Interviewer: The target is the phosphocarrier protein NPr from Klebsiella oxytoca: MTVKQTVEISNKLGMHARPAMKLFELMQNYDAEVLLRNDEGTVAEANSVIALLMLDSAKGRQIEIEANGPQEVEALAAVIALFNAGFDED

The starting design is a nanobody: EVQLVESGGGLVQPGGSLTLSCAASGFTGSIVMVAWYRQAPGKKRELVAGIYSDGGTLYADSVKGRFTISRDNAKNSVYLQMNSLRAEDTAVYYCAAFVFNPRTLPITLYWGQGTLVTVSS

The two are predicted to dock like this:
Amino acid sequence: MTVKQTVEISNKLGMHARPAMKLFELMQNYDAEVLLRNDEGTVAEANSVIALLMLDSAKGRQIEIEANGPQEVEALAAVIALFNAGFDED
Amino acid sequence: EVQLVESGGGLVQPGGSLTLSCAASGFTGSIVMVAWYRQAPGKKRELVAGIYSDGGTLYADSVKGRFTISRDNAKNSVYLQMNSLRAEDTAVYYCAAFVFNPRTLPITLYWGQGTLVTVSS
């Protein structure tokens, strides 16, 4: 089963190196593949810091998150929570 | 710590309805999702429905259109409305709270004790 939800970027600097590294670190805890899609159709695997940086998404923009795997529910919940916490920055 | 108390389970006829409740207490501000899982005898525990703190919902395909998850933030409670119940819905239903700390990153799950739902003619 694949699960999806959409979040809004809430931190001032958006998707830059620090949020990308936090997502990468988060994904090491889950047996699931997570994809992020920006509102321009660019897709990034959450396990790739370089791909995440190429999303180039600023505060206020929408990101669709899709998770698939044995821990898809946990992974999706964690990623949503990290976005909603503003990547614990600002 | 988070404590969860489920209620509302019981015996119901096929086609009937039940409402399950999950009351959360303790440090509930760190809960980012509450989900209902179920486990039938001899089967693995499976997701039924979930509700995120921002209001988004998630349903297993087997219950879409029949079950509705909702939340009352004033009561720190999550509800599962189960309609059009079938024999295959018979299971122990568990409430789970997903607790997230962005500084430590891993989600911690807290589980309730479970409430039995039996659908039988």

How does it sit on NPr?

Designer: Structures and binding changes alike are computed from predicted interfaces, not measured. Numbering runs sequentially along each chain, without an antibody scheme.

The nanobody lies against a largely helical face. In CDR1, Val32 rests on target Ala81 and Met33 on target Val73. In CDR2, Tyr52 covers target Gln5, Ala77 and Ile80, and Leu58 meets target Val3, while Asp54 and the backbone of Thr57 hydrogen-bond to target Asn84 and Gln5 respectively.

In CDR3, Phe98 lies against target Val73 and Glu74, Phe100 against target Ala81 and Leu82, Pro102 against target Asp88, and Pro106 against target Asn29. Binder Ile107 covers target Ala77 and Ala78 and makes a backbone hydrogen bond to target Tyr30. This design is our first reference.

Interviewer: Were the binder to carry p.Leu58Tyr/p.Phe100Val, how would it fare?

Designer: Likely far worse than the reference, with no reliable pose. Valine may be too short to replace the ring on target Ala81 and Leu82, or tyrosine too bulky beside target Val3. The two effects cannot be separated.

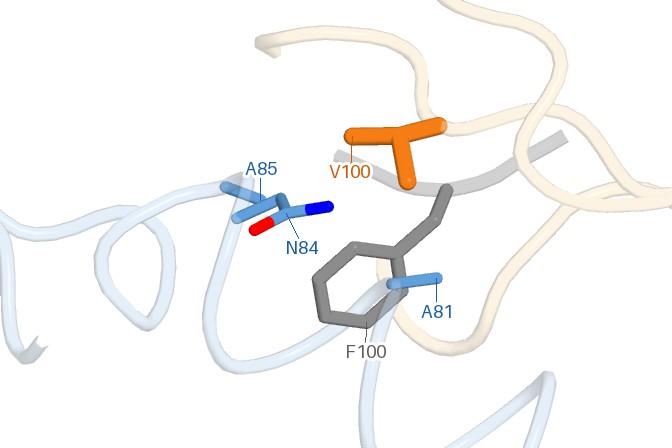
The p.Phe100Val mutation near target Ala81, Asn84 and Ala85, with the reference overlaid on the new pose (old side chain gray, new orange, target blue). Only one of the repeated predictions is pictured each time, with dashes for its possible hydrogen bonds; the description keeps to bonds found in a majority of the models.

Interviewer: Is p.Pro106Leu a gain or a loss for binding?

Designer: A large predicted gain, and it becomes the reference. Leucine touches target Asn29 as proline does, but its neighbours change. Binder Phe100 adds target Leu26 and Ala78, and binder Leu105 gains a backbone hydrogen bond to Asn29, although binder Met33 eases off target Val73. Removing proline's backbone constraint may let CDR3 settle more closely.

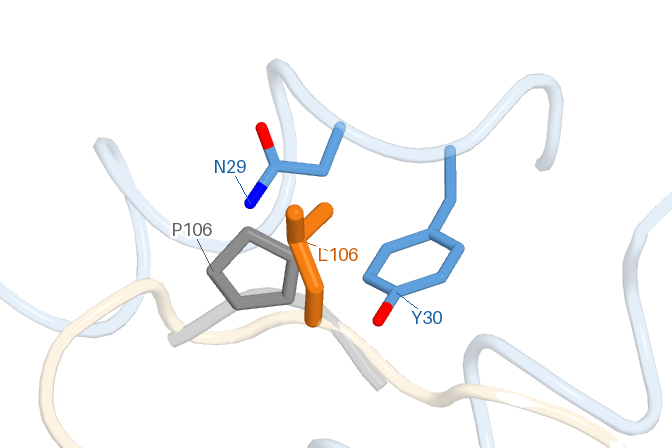
The p.Pro106Leu mutation beside target Asn29 and Tyr30.

Interviewer: Would p.Gly56Thr strengthen the grip?

Designer: No, it is predicted to weaken it. Threonine presses on target Gln5, which glycine only grazes, but binder Asp54 loses its hydrogen bond to target Asn84 and binder Leu58 leaves target Val3. The branched side chain may distort CDR2.

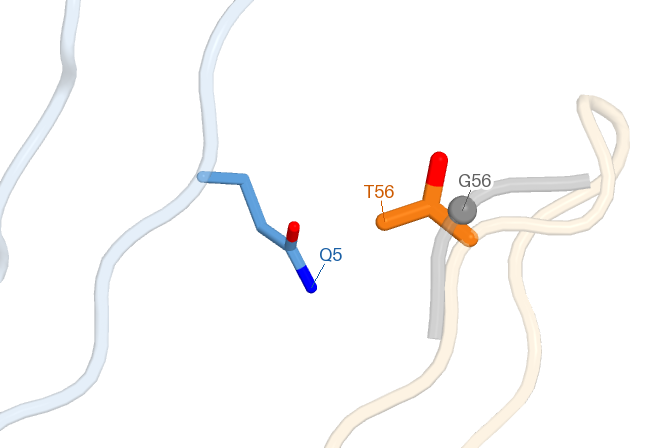
The p.Gly56Thr mutation beside target Gln5.

Interviewer: Would p.Ile107Phe tighten or loosen the grip?

Designer: Loosen it greatly, by prediction, leaving no dependable pose. Isoleucine sits on target Ala77 and Ala78, whose small side chains allow a close approach to the helix. A rigid ring probably does not fit that space.

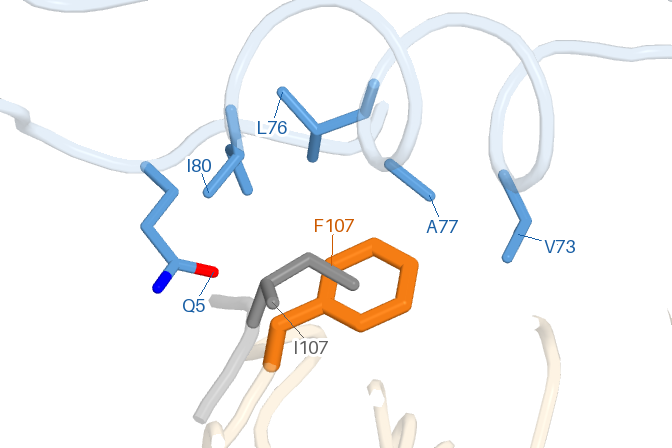
The p.Ile107Phe mutation with target Gln5, Val73, Ala77 and Ile80, the reference overlaid on the new pose.

Interviewer: How would the binder fare with p.Ile107Arg?

Designer: Likely far worse than the reference, and its placement is uncertain. Arginine is flexible, but it would bring a long, charged side chain onto two target alanines that offer nothing to offset the charge.

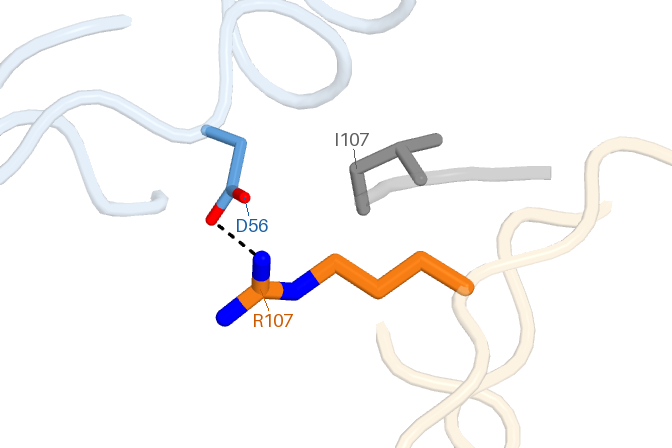
The p.Ile107Arg mutation with target Asp56, the reference overlaid on the new pose.

Interviewer: In your view, is p.Leu58Val a gain or a loss?

Designer: A predicted loss. Valine still reaches target Val3, binder Met33 picks up target Val73 and Ala77, and binder Asp61 meets target Met1. However, binder Asp54 loses its bond to target Asn84. CDR2 may shift around the shorter side chain, though the contacts give no clear explanation.

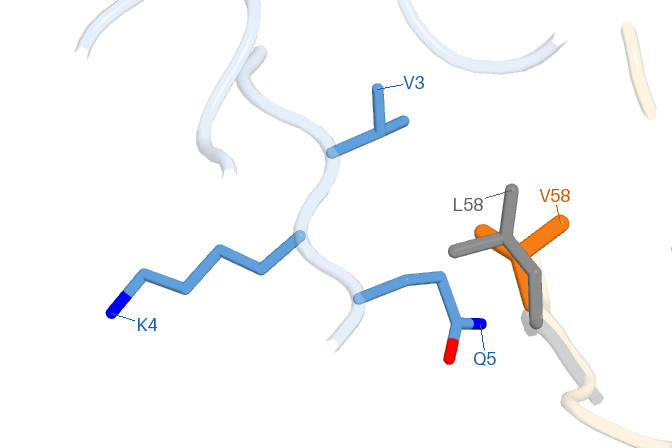
The p.Leu58Val mutation beside target Val3, Lys4 and Gln5.

Interviewer: Would p.Ile107Trp strengthen binding?

Designer: No, predicted binding is much weaker, and no trustworthy pose emerges. Together with phenylalanine and arginine, tryptophan suggests that the space over target Ala77 and Ala78 accepts little beyond isoleucine's size.

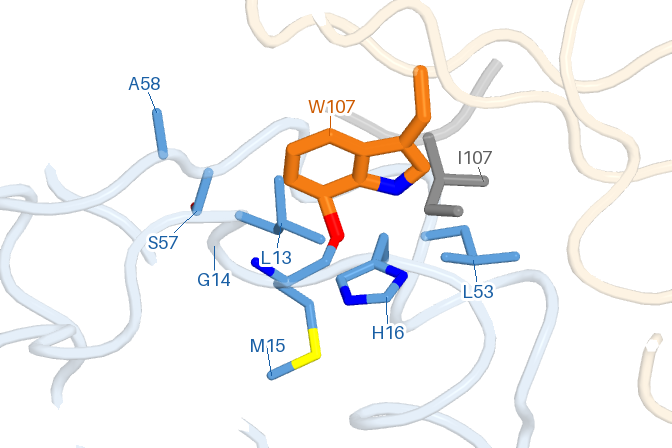
The p.Ile107Trp mutation with target Leu13, Met15, His16 and Leu53, the reference overlaid on the new pose.

Interviewer: Would p.Val32Met/p.Tyr59Phe tighten or loosen the hold?

Designer: It is expected to loosen it sharply, with no settled pose. In the reference, binder Val32 rests on target Ala81, while binder Tyr59 only brushes target Met1. Methionine might crowd the helix, but losing the tyrosine hydroxyl could also matter.

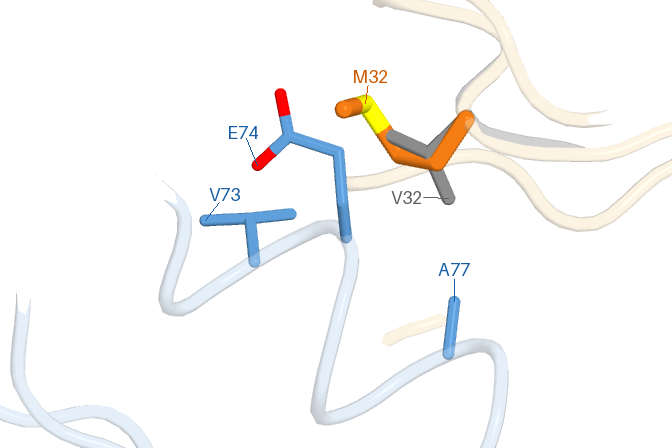
The p.Val32Met mutation with target Val73, Glu74 and Ala77, the reference overlaid on the new pose.

Interviewer: Were the binder to carry p.Met33Leu, how would it compare?

Designer: Likely better than the reference, so it is carried forward. Methionine only skims target Val73 and Ala77, whereas leucine sits against Ala77, although binder Leu58 loses target Val3. A less flexible hydrophobic side chain may fit over the alanine more steadily.

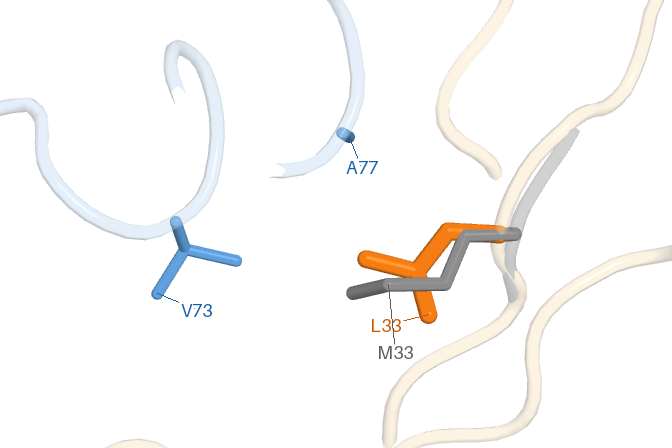
The p.Met33Leu mutation beside target Val73 and Ala77.

Interviewer: Is p.Phe100Leu/p.Leu106Tyr a gain or a loss?

Designer: A large predicted loss, with a pose too uncertain to read. Binder Phe100 spans target Leu26, Ala78 and Ala81, a nonpolar patch that leucine may cover less fully. Tyrosine may also fit poorly where binder Leu106 meets target Asn29. Either could be responsible.

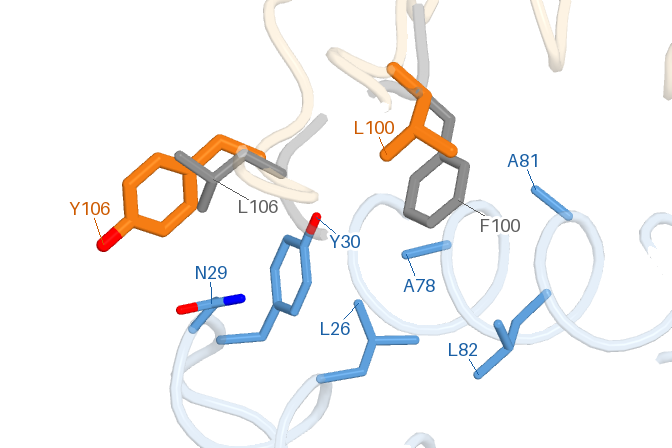
The p.Phe100Leu/p.Leu106Tyr mutations with target Leu26, Asn29, Tyr30, Ala78, Ala81 and Leu82.

Interviewer: Would p.Asp54His/p.Leu105Trp strengthen the grip?

Designer: No, predicted binding stays roughly where it is, and the reference stands. Histidine gives up the hydrogen bond to target Asn84. Tryptophan keeps leucine's contacts with target Glu25 and Leu26 and adds Lys22, retaining the backbone bond to target Tyr30 but not to Asn29. Binder Ala60 gains target Met1, while binder Val32 and Phe100 lose target Ala81 and Leu26 respectively. The changes may simply cancel.

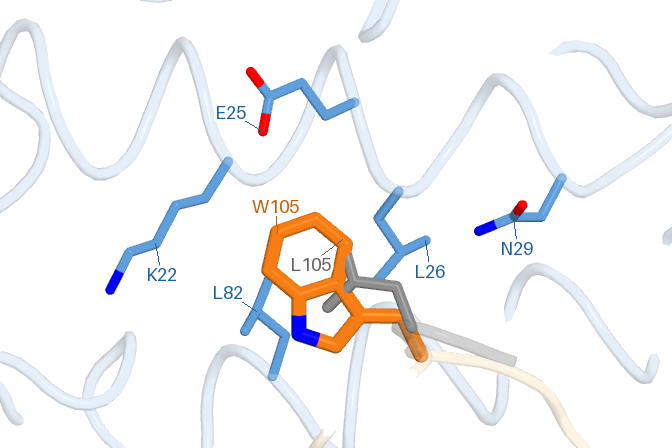
The p.Leu105Trp mutation beside target Lys22, Glu25, Leu26, Asn29 and Leu82.

Interviewer: Would p.Phe98Gln tighten or loosen it?

Designer: Loosen it severely, in the prediction, with no convincing placement. The ring lies on target Val73 and Glu74, presumably using the glutamate's carbon stem. A polar amide seems a poor substitute for that nonpolar cover.

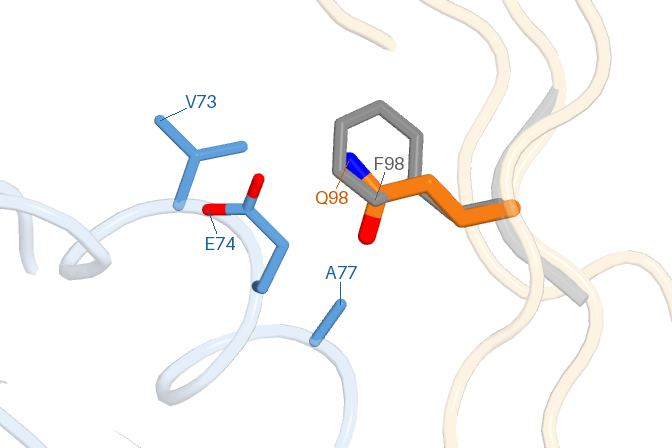
The p.Phe98Gln mutation with target Val73, Glu74 and Ala77.

Interviewer: How would p.Tyr52Phe/p.Phe98Leu fare?

Designer: Likely slightly worse than the reference. Binder Phe52 keeps tyrosine's contacts and adds target Leu76, and binder Leu98 still reaches target Val73 and Glu74. Binder Leu58, Phe100 and Leu109 gain target Leu76, Leu82 and Glu74 respectively. Those additions do not explain the dip; leucine may fill the ring's place less snugly.

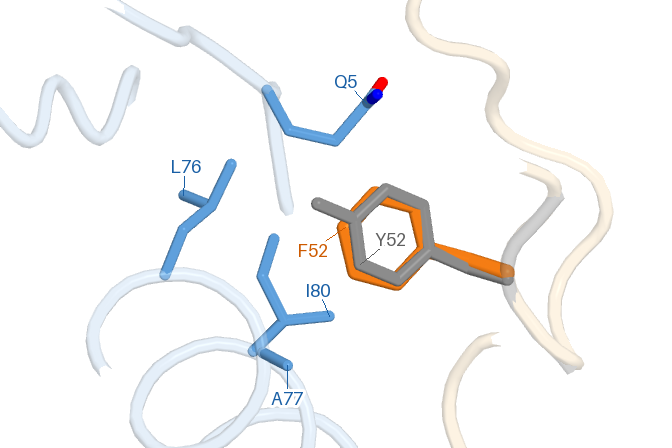
The p.Tyr52Phe mutation beside target Gln5, Leu76, Ala77 and Ile80.

Interviewer: Is p.Leu33Phe a gain or a loss?

Designer: A loss, as modelled. The ring touches target Val73 instead of Ala77. Backbone bonds from binder Thr57 to target Gln5 and from binder Leu105 to target Asn29 disappear, and binder Phe100 trades target Leu26 for Leu82. Extra bulk here may lever the binder out of position.

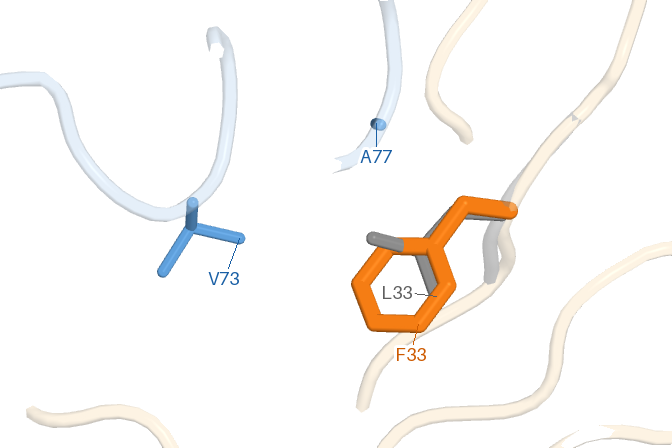
The p.Leu33Phe mutation beside target Val73 and Ala77.

Interviewer: Would p.Tyr52Ile/p.Gly56Tyr strengthen binding?

Designer: No, it is predicted to weaken binding greatly, and the pose is unresolved. The variant removes the ring covering target Gln5, Ala77 and Ile80, and puts a large side chain where glycine hardly meets Gln5. The earlier threonine also suggests that glycine suits binder position 56, but neither mutation is isolated here.

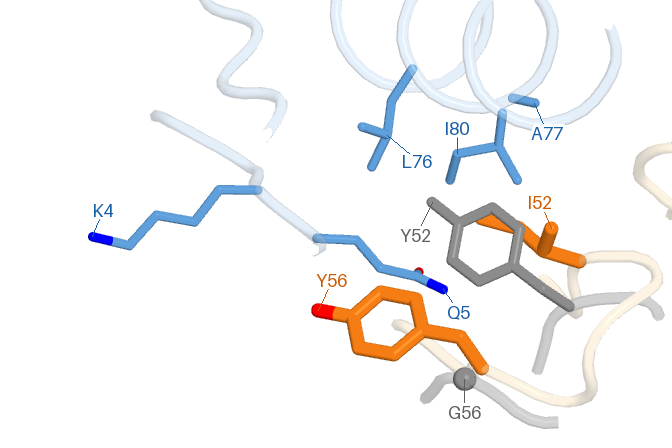
The p.Tyr52Ile/p.Gly56Tyr mutations with target Lys4, Gln5, Leu76, Ala77 and Ile80.

Interviewer: Would p.Phe98Leu/p.Leu106Arg tighten or loosen the grip?

Designer: The prediction is a much looser grip. Binder Leu98 keeps target Glu74 but loses Val73, and arginine only grazes target Asn29 and Tyr30. Binder Ile107 loses target Ala77, though binder Asp54 gains packing against target Asn84. The other variant carrying Leu98 slips only slightly, so arginine is suspect, although the differing partner mutations leave doubt.

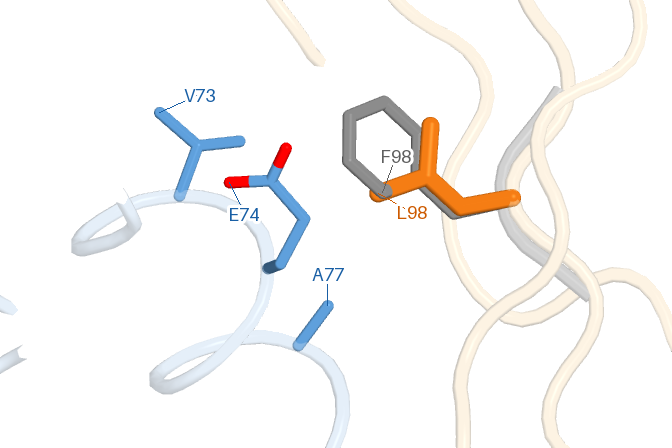
The p.Phe98Leu mutation beside target Val73, Glu74 and Ala77.

Interviewer: Were the binder to carry p.Asp54Ser, how would it fare?

Designer: Likely on par with the reference, which stays. Serine scarcely reaches target Asn84, and the hydrogen bond goes. That bond apparently contributes little, perhaps because water can satisfy both partners about as well.

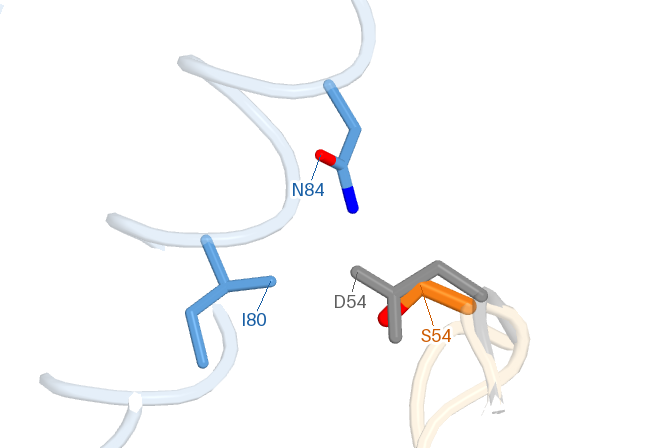
The p.Asp54Ser mutation beside target Ile80 and Asn84.

Interviewer: Is p.Phe98His/p.Ile107Asn a gain or a loss?

Designer: A heavy predicted loss. Histidine keeps target Glu74 but loses Val73. Asparagine hydrogen-bonds to target Tyr30 but gives up isoleucine's packing against target Tyr30, Glu74, Ala77 and Ala78. Binder Val32, Leu33 and Tyr52 find new contacts around target Val73 and Ala77, yet Tyr52 leaves target Gln5 and Ile80, and binder Thr57 loses its backbone bond. Together, the polar replacements seem unable to anchor CDR3.

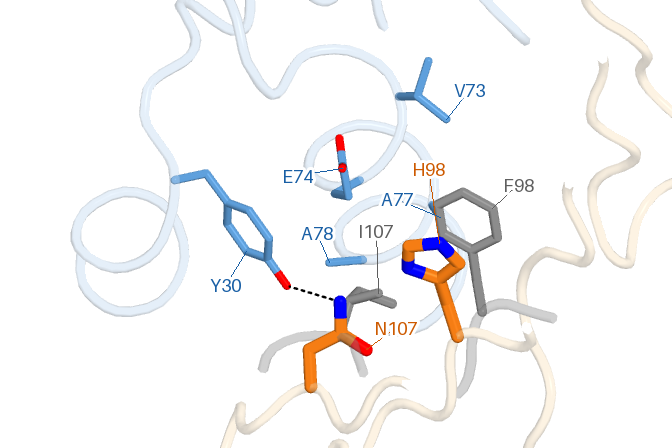
The p.Phe98His/p.Ile107Asn mutations beside target Tyr30, Val73, Glu74, Ala77 and Ala78.

Interviewer: Would p.Tyr52Phe/p.Asp54Gly strengthen the grip?

Designer: Yes, predicted binding strengthens slightly, and this becomes the reference. Phenylalanine keeps target Gln5, Ala77 and Ile80 and adds Leu76, while binder Leu58 gains target Gln5 and Leu76. Glycine drops the bond to target Asn84 and makes no lasting contact. Shedding the hydroxyl may suit this mostly nonpolar patch, or glycine may relax the loop; the credit belongs to the pair.

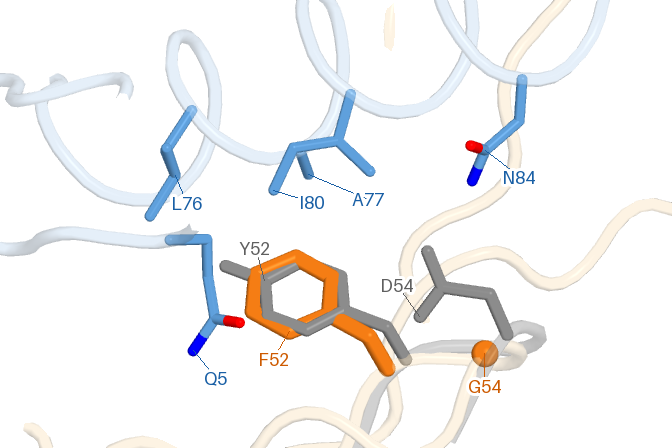
The p.Tyr52Phe/p.Asp54Gly mutations beside target Gln5, Leu76, Ala77, Ile80 and Asn84.

Interviewer: Which design ranks highest overall?

Designer: The one carrying p.Met33Leu/p.Tyr52Phe/p.Asp54Gly/p.Pro106Leu. It is predicted to bind far better than the start, with a confidently modelled interface. Its sequence is: EVQLVESGGGLVQPGGSLTLSCAASGFTGSIVLVAWYRQAPGKKRELVAGIFSGGGTLYADSVKGRFTISRDNAKNSVYLQMNSLRAEDTAVYYCAAFVFNPRTLLITLYWGQGTLVTVSS

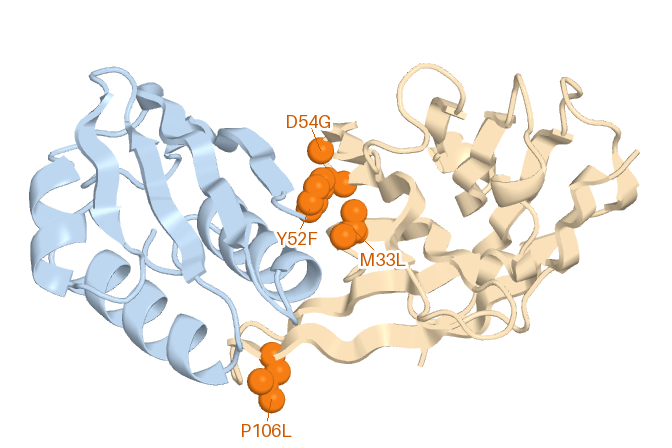
The whole final complex, with the target pale blue, the binder pale orange and the side chains that differ from the start as orange spheres.

Interviewer: What does this target want from a binder?

Designer: The predictions favor closely fitted nonpolar side chains over the target helix from Val73 to Leu82. On the binder, that means isoleucine at 107 over target Ala77 and Ala78, phenylalanine at 98 against target Val73 and Glu74, and leucine at 33 on Ala77. They also favor rings at binder positions 52 and 100 and valine at 32, though that evidence comes from paired mutations.

Around this core, they prefer leucine to proline at binder position 106, with CDR3 backbone bonds to target Asn29 and Tyr30. Beside the target strand, they favor binder Gly56 and Leu58, with Thr57 keeping its backbone bond to target Gln5. Binder position 54 appears tolerant.

They disfavor bulky or charged residues at 107, polar ones at 98, and phenylalanine at 33. Extra contacts alone do not ensure better predicted binding; what seems to count is a side chain that fills its space while leaving the core in place.